The target is holo-ACP synthase from Oscillatoriales.

Target sequence: MNQVIIGHQLEVISTNYLTESIEKMGDNFAMKYFTTRERNTPNLGSTRNEYFAGRLAAKQAVLKIIGAENISWTDIEVERLLTGEPAIILYREAKFWERQLGIIQWFVSISHTSSYAAASVLAVGG

Starting binder sequence: MEEELREAVREYNEAVRRKDPPKAMAYLAKIIYLLSAPSRNHRVVRGGSRPLKKMLLIVFSISR

A model of the two together, with the target as the first chain:
Amino acid sequence: MNQVIIGHQLEVISTNYLTESIEKMGDNFAMKYFTTRERNTPNLGSTRNEYFAGRLAAKQAVLKIIGAENISWTDIEVERLLTGEPAIILYREAKFWERQLGIIQWFVSISHTSSYAAASVLAVGG
Amino acid sequence: MEEELREAVREYNEAVRRKDPPKAMAYLAKIIYLLSAPSRNHRVVRGGSRPLKKMLLIVFSISR
């Protein structure tokens, strides 16, 4: 069966903006935007804010592809596969819309610099 | 620079939606250039442009 593009989006997030938001809001920011599993990612060290900026960019891309209202940031999780690659997991309202749009697969690529994180996301249906 | 990056991202996404590969490639190149600007610490954290280029190639291979 041939694949069909449901949506594609590239997003960028300022690492400085993320760093400032975390410093100002502490755990409240992280709890609003990241799942418990994402927040508990081990061994990030000094790269933590770049890592999360990339995940936030990926989540923003997912939201724009789905285009629906009332999706929480924690309905979207960017997991780290055993290969090290990022992958999208959707829950609750986001999962409902994934099914309604006919999305059967997500592709995610994330790049970081010292100032920005960029995420490119592709949703494919059958 | 930040405004220029945001505009390039908007134009990239629009070009892909309109199925315009030359324009999408041009704006992706601009985004990669803007992301690669030197930091004041003399150290450029490599963002790696290959994943972004690979994704665009996949997009156009499917959207035929």
């Amino acid at each position: 069966m041939n694949q069909v593009i449901i949506g594609h989006q590239l997003e960028v997030i300022s690492t400085n903006y993320l760093t400032e938001s975390i410093e100002k809001m502490g755990d409240n920011f992280a709890m609003k935007y990241f799942t418990t599993r994402e927040r508990n990612t081990p061994n990030l060290g000094s790269t933590r804010n770049e890592y999360f900026a990339g995940r936030l960019a990926a989540k923003q891309a997912v939201l724009k592809i789905i285009g629906a209202e009332n999706i929480s940031w924690t309905d979207i999780e960017v997991e780290r596969l055993l290969t090290g690659e990022p992958a999208i997991i959707l829950y609750r309202e986001a999962k409902f819309w994934e099914r309604q749009l006919g999305i059967i697969q997500w592709f995610v690529s994330i790049s970081h610099t010292s100032s920005y994180a960029a995420a490119s996301v592709l949703a494919v249906g059958g | 620079m930040e405004e220029e990056l945001r505009e390039a991202v908007r134009e990239y996404n629009e070009a892909v939606r309109r199925k315009d590969p030359p324009k999408a490639m041009a704006y992706l190149a601009k985004i990669i250039y803007l992301l690669s600007a030197p930091s004041r610490n003399h150290r450029v954290v490599r963002g790696g442009s290959r994943p972004l280029k690979k994704m665009l190639l996949i997009v156009f291979s499917i959207s035929r």

Every complex described here is a computer model, and every binding outcome is a prediction drawn from such models.

## Positions 2 and 52

What does E2F+L52E do to the starting binder? The modelled interaction gets much weaker. Originally, E2 in the opening loop rests against target Y116, and L52 in helix 3 against target S111. The mutant has no reliable placement, so its contacts cannot be read. Burying a charge at 52 could be costly, but either replacement may be responsible.

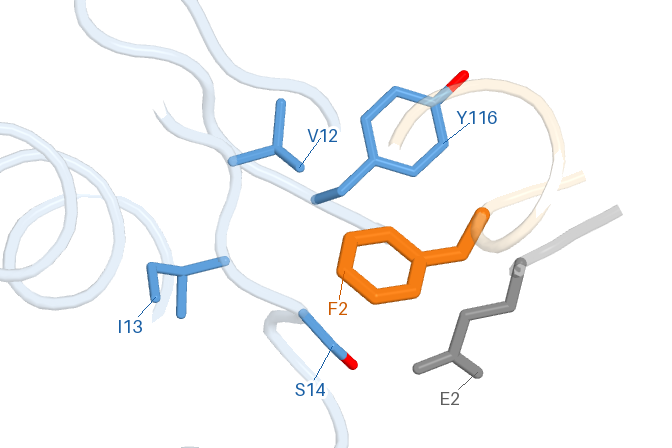
E2F beside target V12, I13, S14 and Y116, with the old side chain gray, the new one orange and target residues blue. These views use one predicted model apiece and draw its polar contacts as dashes; a bond that most other predictions lack is treated as absent in the text.

## Positions 39 and 63

How does S39Y+S63T fare? It weakens the modelled interaction. Loop residue S39 grazes target S114, and S63, at the end of helix 3, grazes target I5. Neither larger side chain keeps a steady contact. Binder R46 gains packing and a backbone hydrogen bond with target H112, so the contacts do not readily explain the decline.

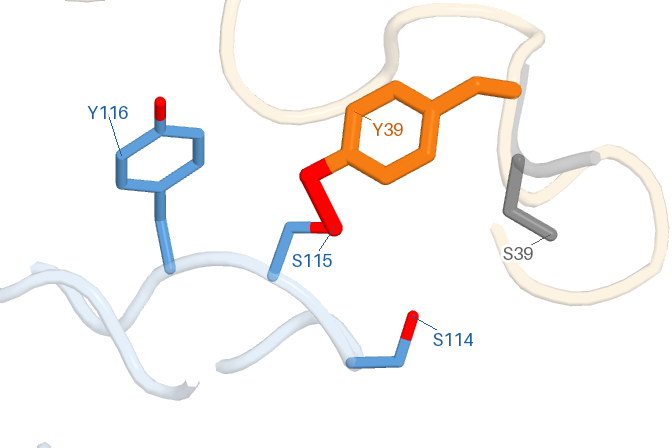
S39Y near target S114, S115 and Y116.

## Positions 12 and 48

Suppose we add two charges with Y12K+G48D? The modelled interaction becomes far weaker, and the binder's position uncertain. Y12 in helix 1 normally hydrogen-bonds to target H8 and lies against H8 and L10, while the backbone of G48 in helix 3 bonds to target S111. Lysine lacks the broad ring, and aspartate may crowd a close approach that glycine allows.

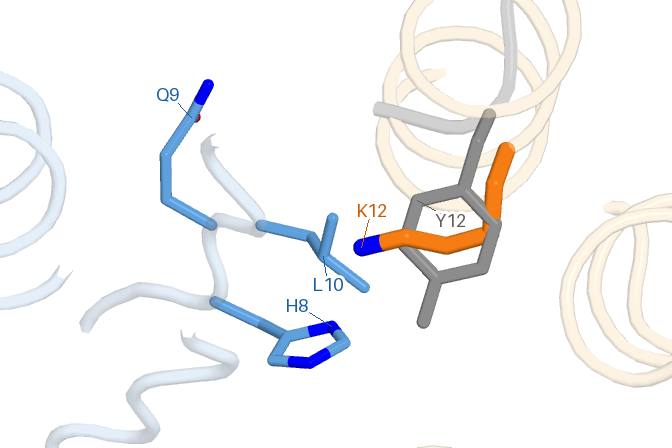
Y12K with target H8, Q9 and L10.

## Positions 13 and 16

What about N13S+V16R, both in helix 1? Again the modelled interaction weakens greatly, with no dependable pose. N13 had touched target Q9 and hydrogen-bonded to the backbone of target L10; V16 had covered target H8. Serine may be too short for that bond, and arginine is a long, charged substitute for a compact nonpolar group.

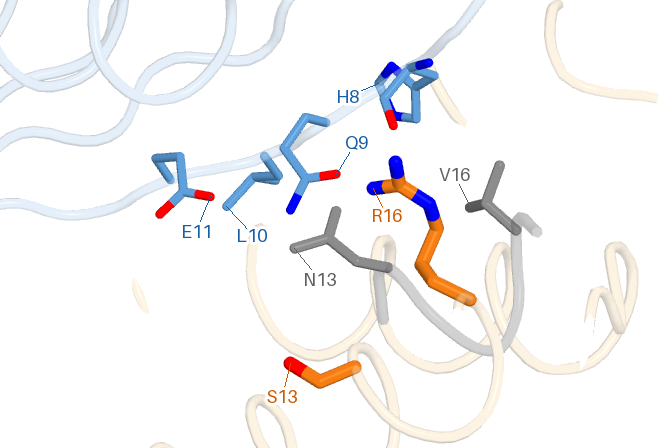
N13S+V16R laid onto the earlier design's pose, with target H8, Q9, L10 and E11.

## Positions 52 and 62

Does L52V+I62F change things in helix 3? Yes, the modelled interaction is much weaker. V52 gives up leucine's packing on target S111 and only brushes S109. I62 fitted against target Q3, V4 and I5, whereas F62 misses V4. Binder I58 gains target L122, but the backbone bond from binder L35 to target T113 disappears. Both replacements stay nonpolar, which suggests that shape matters.

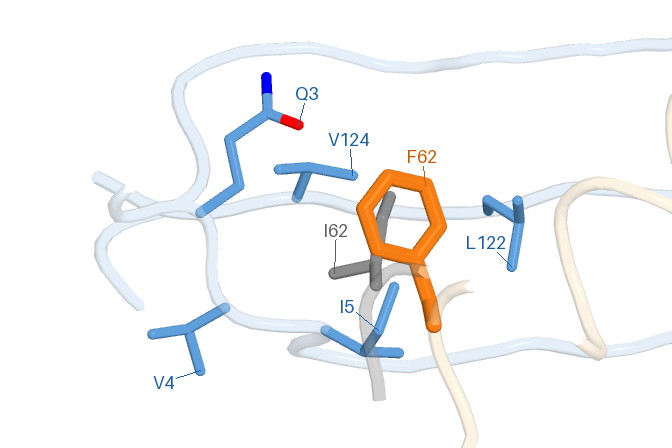
I62F among target Q3, V4, I5, L122 and V124.

## Positions 51 and 55

Where does P51M+M55T take us? To a far weaker modelled interaction. In helix 3, P51 only skimmed target S109 and S111; M51 presses on both, plus L10, A118 and S120. However, M55 spanned target F107, V108, S120 and L122, and T55 offers just a hydrogen bond to S120. The binder shifts, gaining a salt bridge from its R50 to target E85 while losing contacts at its V9, L35 and L52. The additions seem not to repay the lost packing.

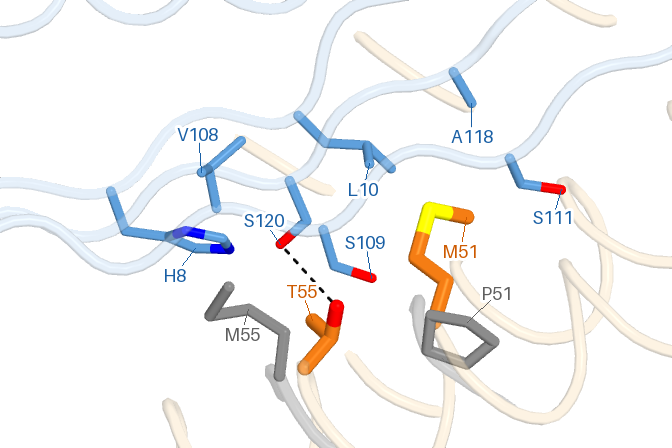
M55T and P51M over target H8, L10, V108, S109, S111, A118 and S120.

## Positions 12 and 52

What follows from Y12L+L52A? A sharp weakening of the modelled interaction, and no trustworthy placement. Leucine cannot make the hydrogen bond that Y12 gives target H8, and alanine has little of the reach that brings L52 to target S111. Trimming two helices at once may leave too little support.

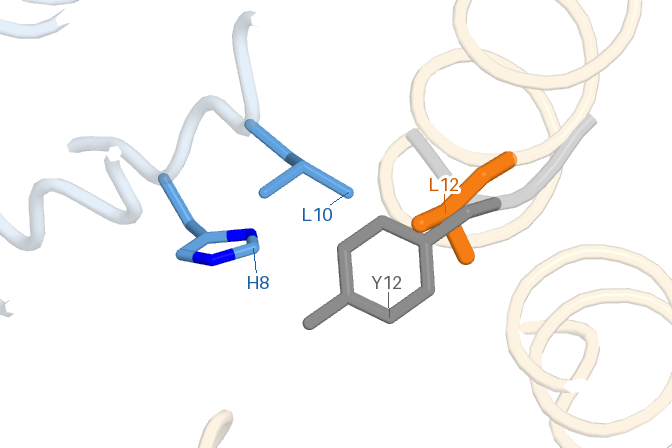
Y12L next to target H8 and L10.

## Positions 35 and 58

And if we try L35P+I58E? The modelled interaction turns much weaker, and no clear pose emerges. L35 in helix 2 had contacted target Y116 and A118, with a backbone bond to T113. Proline lacks a backbone NH and may distort that helix. In helix 3, glutamate puts a charge where I58 lightly touched nonpolar target L122, another plausible cost.

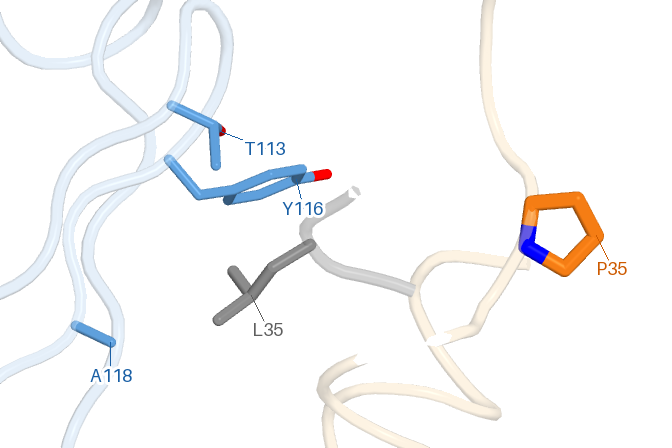
L35P laid onto the earlier design's pose, with target T113, Y116 and A118.

## Positions 5 and 46

What do two asparagines, L5N+R46N, bring? A weaker modelled interaction. L5 in helix 1 sits against target V12 and Y116, but polar N5 hardly reaches Y116. In helix 3, N46 loses arginine's faint contact with target H112. The nonpolar packing at 5 looks like the larger loss, though this mutant cannot separate the two.

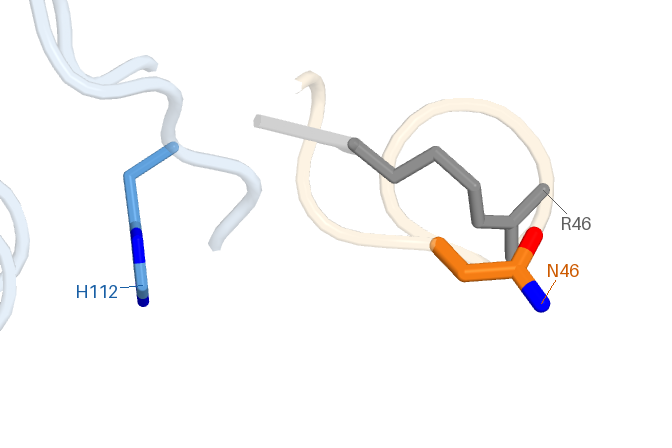
R46N near target H112.

## Positions 13 and 16 revisited

How do the nonpolar replacements N13A+V16L compare? The modelled interaction is far weaker than for the best design so far. A13 has no amide to bond with the backbone of target L10 and makes no lasting contact. L16 scarcely meets target H8, and binder Y12 stops packing there too. Although binder M55 gains target S109, helix 1 appears to have loosened.

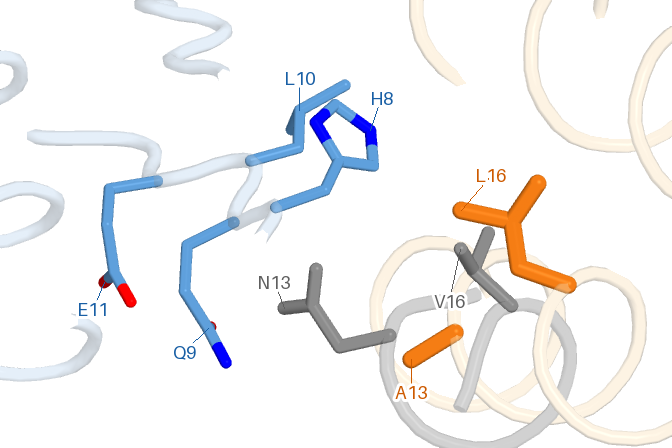
N13A and V16L along target H8, Q9, L10 and E11.

## Positions 5 and 12

What happens with L5A+Y12L? The modelled interaction weakens. A5 no longer reaches target V12 or Y116, and L12 keeps target L10 but loses H8. Elsewhere, binder I62 lets go of target V4, while binder R46 gains target T47 and H112. Nonpolar character alone seems insufficient in helix 1 without the original reach and hydrogen bond.

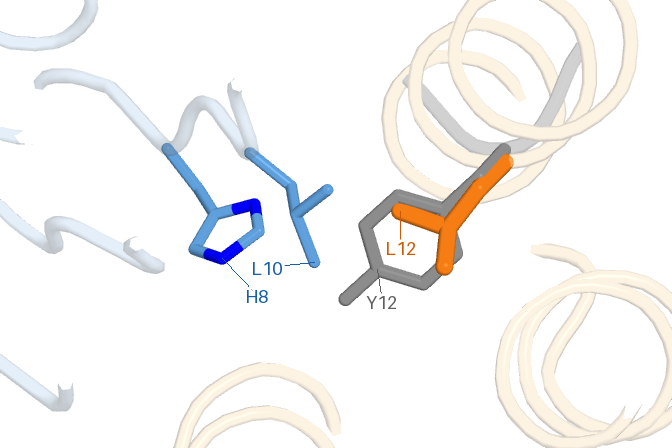
Y12L alongside target H8 and L10.

## Positions 52 and 62 revisited

What if one side chain shrinks and another grows, in L52A+I62F? The modelled interaction gets far weaker, leaving the pose unresolved. Alanine probably falls short of target S111, and a rigid ring may fit target Q3, V4 and I5 less well than isoleucine. Both replacements have appeared before, but never alone, so their separate costs are unknown.

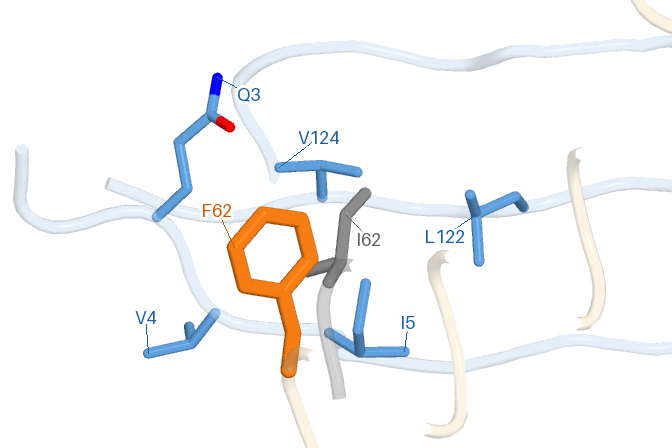
I62F by target Q3, V4, I5, L122 and V124.

## Positions 12 and 47

How does the binder respond to Y12S+G47N? Its modelled interaction gets weaker. Serine keeps a hydroxyl, yet loses target H8 and only grazes L10, suggesting that tyrosine's ring provides necessary reach. N47 in helix 3 drops glycine's slight contact with target S111. Binder L52 moves from target S111 to S120, and binder L35 loses its bond to target T113.

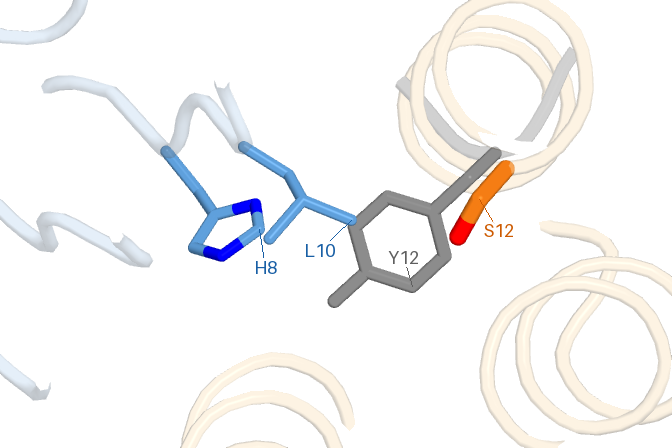
Y12S facing target H8 and L10.

## Positions 38 and 51

What comes of exchanging two prolines, in P38R+P51K? The modelled interaction gets stronger, and this becomes the best design so far. P38 in helix 2 had no steady contact; R38 lies against target S115 and Y116 and makes a backbone hydrogen bond to S114. K51 only brushes target S109. As the binder shifts, its S39 meets target T113, to which its L35 no longer bonds. Arginine's reach is a plausible cause, though removing prolines may also ease the helices.

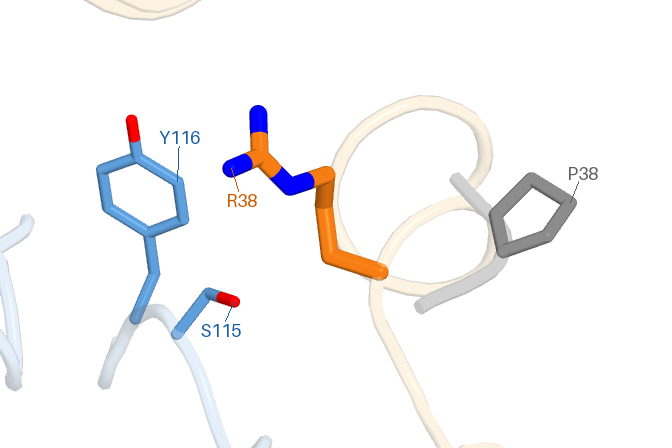
P38R with target S115 and Y116.

## Positions 37 and 58

Building on that design, what does A37E+I58L do? It strengthens the modelled interaction, and both replacements are kept. Position 37 in helix 2 has no steady target contact before or after. I58 only grazed target L122, whereas L58 settles against both F107 and L122. Leucine's branching probably suits this nonpolar patch, although an indirect effect of E37 remains possible.

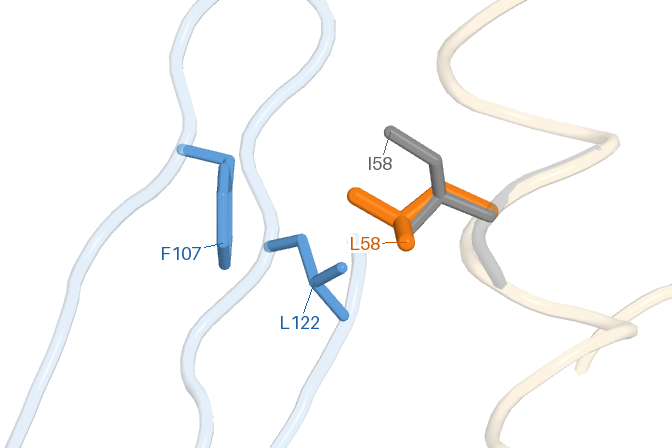
I58L against target F107 and L122.

## Positions 55 and 63

What about two aromatic rings, M55F+S63Y? The modelled interaction is weaker than for the best design so far. F55 keeps methionine's partners and adds target H8, S109 and V121, while Y63 rests more fully on target I5. Yet in helix 1, binder L5 loses target V12 and binder V9 loses target L10. Bulk on helix 3 may disturb how the other helix sits.

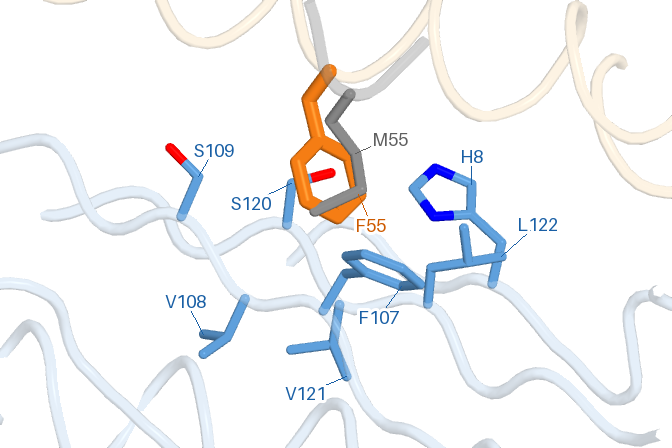
M55F amid target H8, F107, V108, S109, S120, V121 and L122.

## Positions 28 and 62

Where does L28Y+I62S lead? The modelled interaction weakens drastically, and the binder cannot be placed with confidence. L28 in helix 2 only skimmed target L10, and tyrosine might crowd that space. Small, polar serine is unlikely to cover target Q3, V4 and I5 as I62 did.

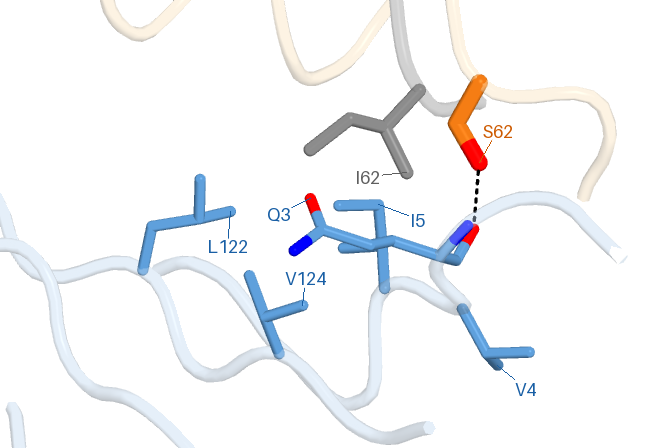
I62S near target Q3, V4, I5, L122 and V124.

## Positions 35 and 44

What is the effect of L35I+V44K? A stronger modelled interaction, making this the best design so far. I35 keeps leucine's contact with target Y116. V44 in helix 3 hardly touched target H112, but K44 lies along target T113 and forms a salt bridge with E50. Binder M1 also gains target Y116, and binder K51 bonds to the backbone of target I110, though binder V9 leaves target L10. The charge pair is a likely, but unisolated, contributor.

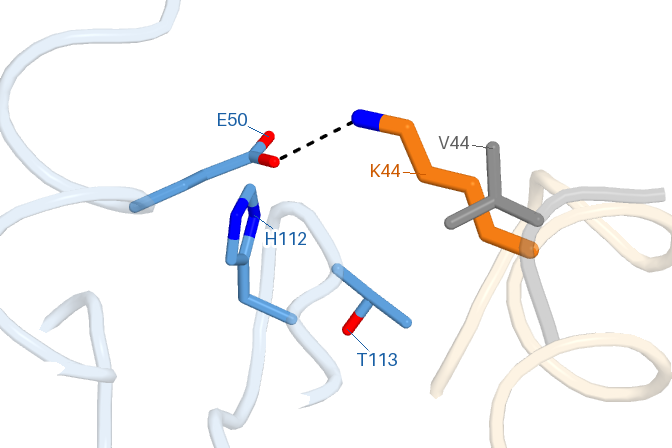
V44K with target E50, H112 and T113.

## Positions 21 and 36

What does P21K+S36A in helix 2 produce? The modelled interaction stays about the same, and neither replacement is carried forward. Neither position holds a steady target contact before or after, which fits the lack of change.

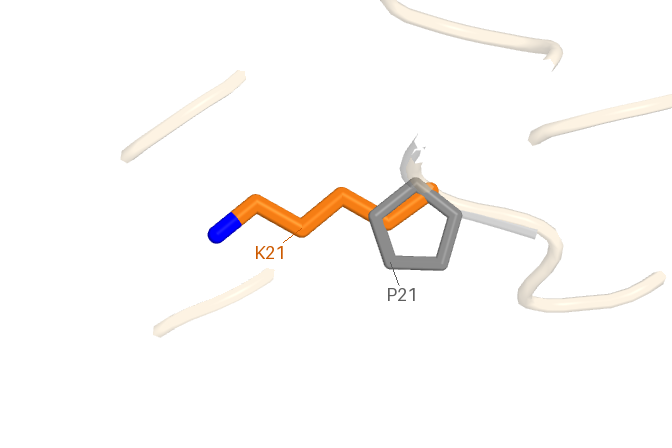
P21K, with no target residue close enough to be drawn.

## What the target asks of a binder

The best design overall carries L35I+A37E+P38R+V44K+P51K+I58L. Its modelled interaction is much stronger than at the start, and its interface is confidently predicted.

Final sequence: MEEELREAVREYNEAVRRKDPPKAMAYLAKIIYLISERSRNHRKVRGGSRKLKKMLLLVFSISR

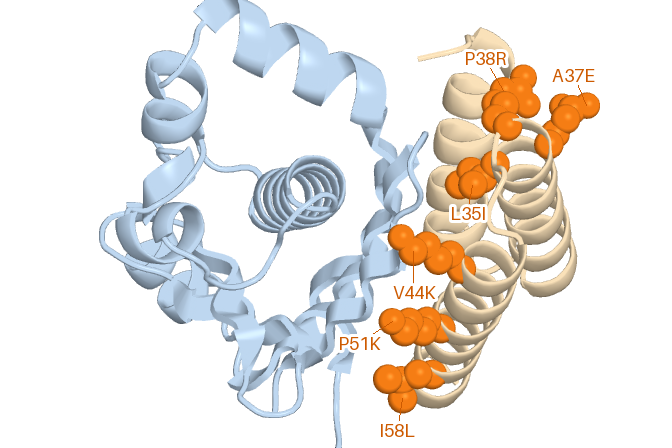
The whole final complex, with the target pale blue, the binder pale orange and side chains that differ from the start as orange spheres.

Since replacements came in pairs, individual preferences are inferences. In helix 1, the predictions favor nonpolar L5 and V9 by target Y116 and V12, the ring and hydroxyl of Y12 at target H8 and L10, compact V16 on target H8, and an N13 amide that reaches the backbone of target L10.

In helix 3, they favor flexible or branched nonpolar side chains on the target's strands: M55 and L58 over target F107 and L122, V59 at target H8 and L122, and I62 at target Q3, V4 and I5. L52 is best retained, although it is not among the final design's main contacts.

Around the target loop, they favor I35 and R38 against target Y116, with R38 now making its backbone bond to target S115. Lysines suit binder positions 44 and 51, reaching target E50 and the backbone of target I110.

The predictions discourage shortening the main contact residues, putting charges into nonpolar packing, placing proline at 35, and adding aromatic bulk at 55 or 62. Extra contacts at one position can come with a weaker modelled interaction when the rest of the binder loses its fit.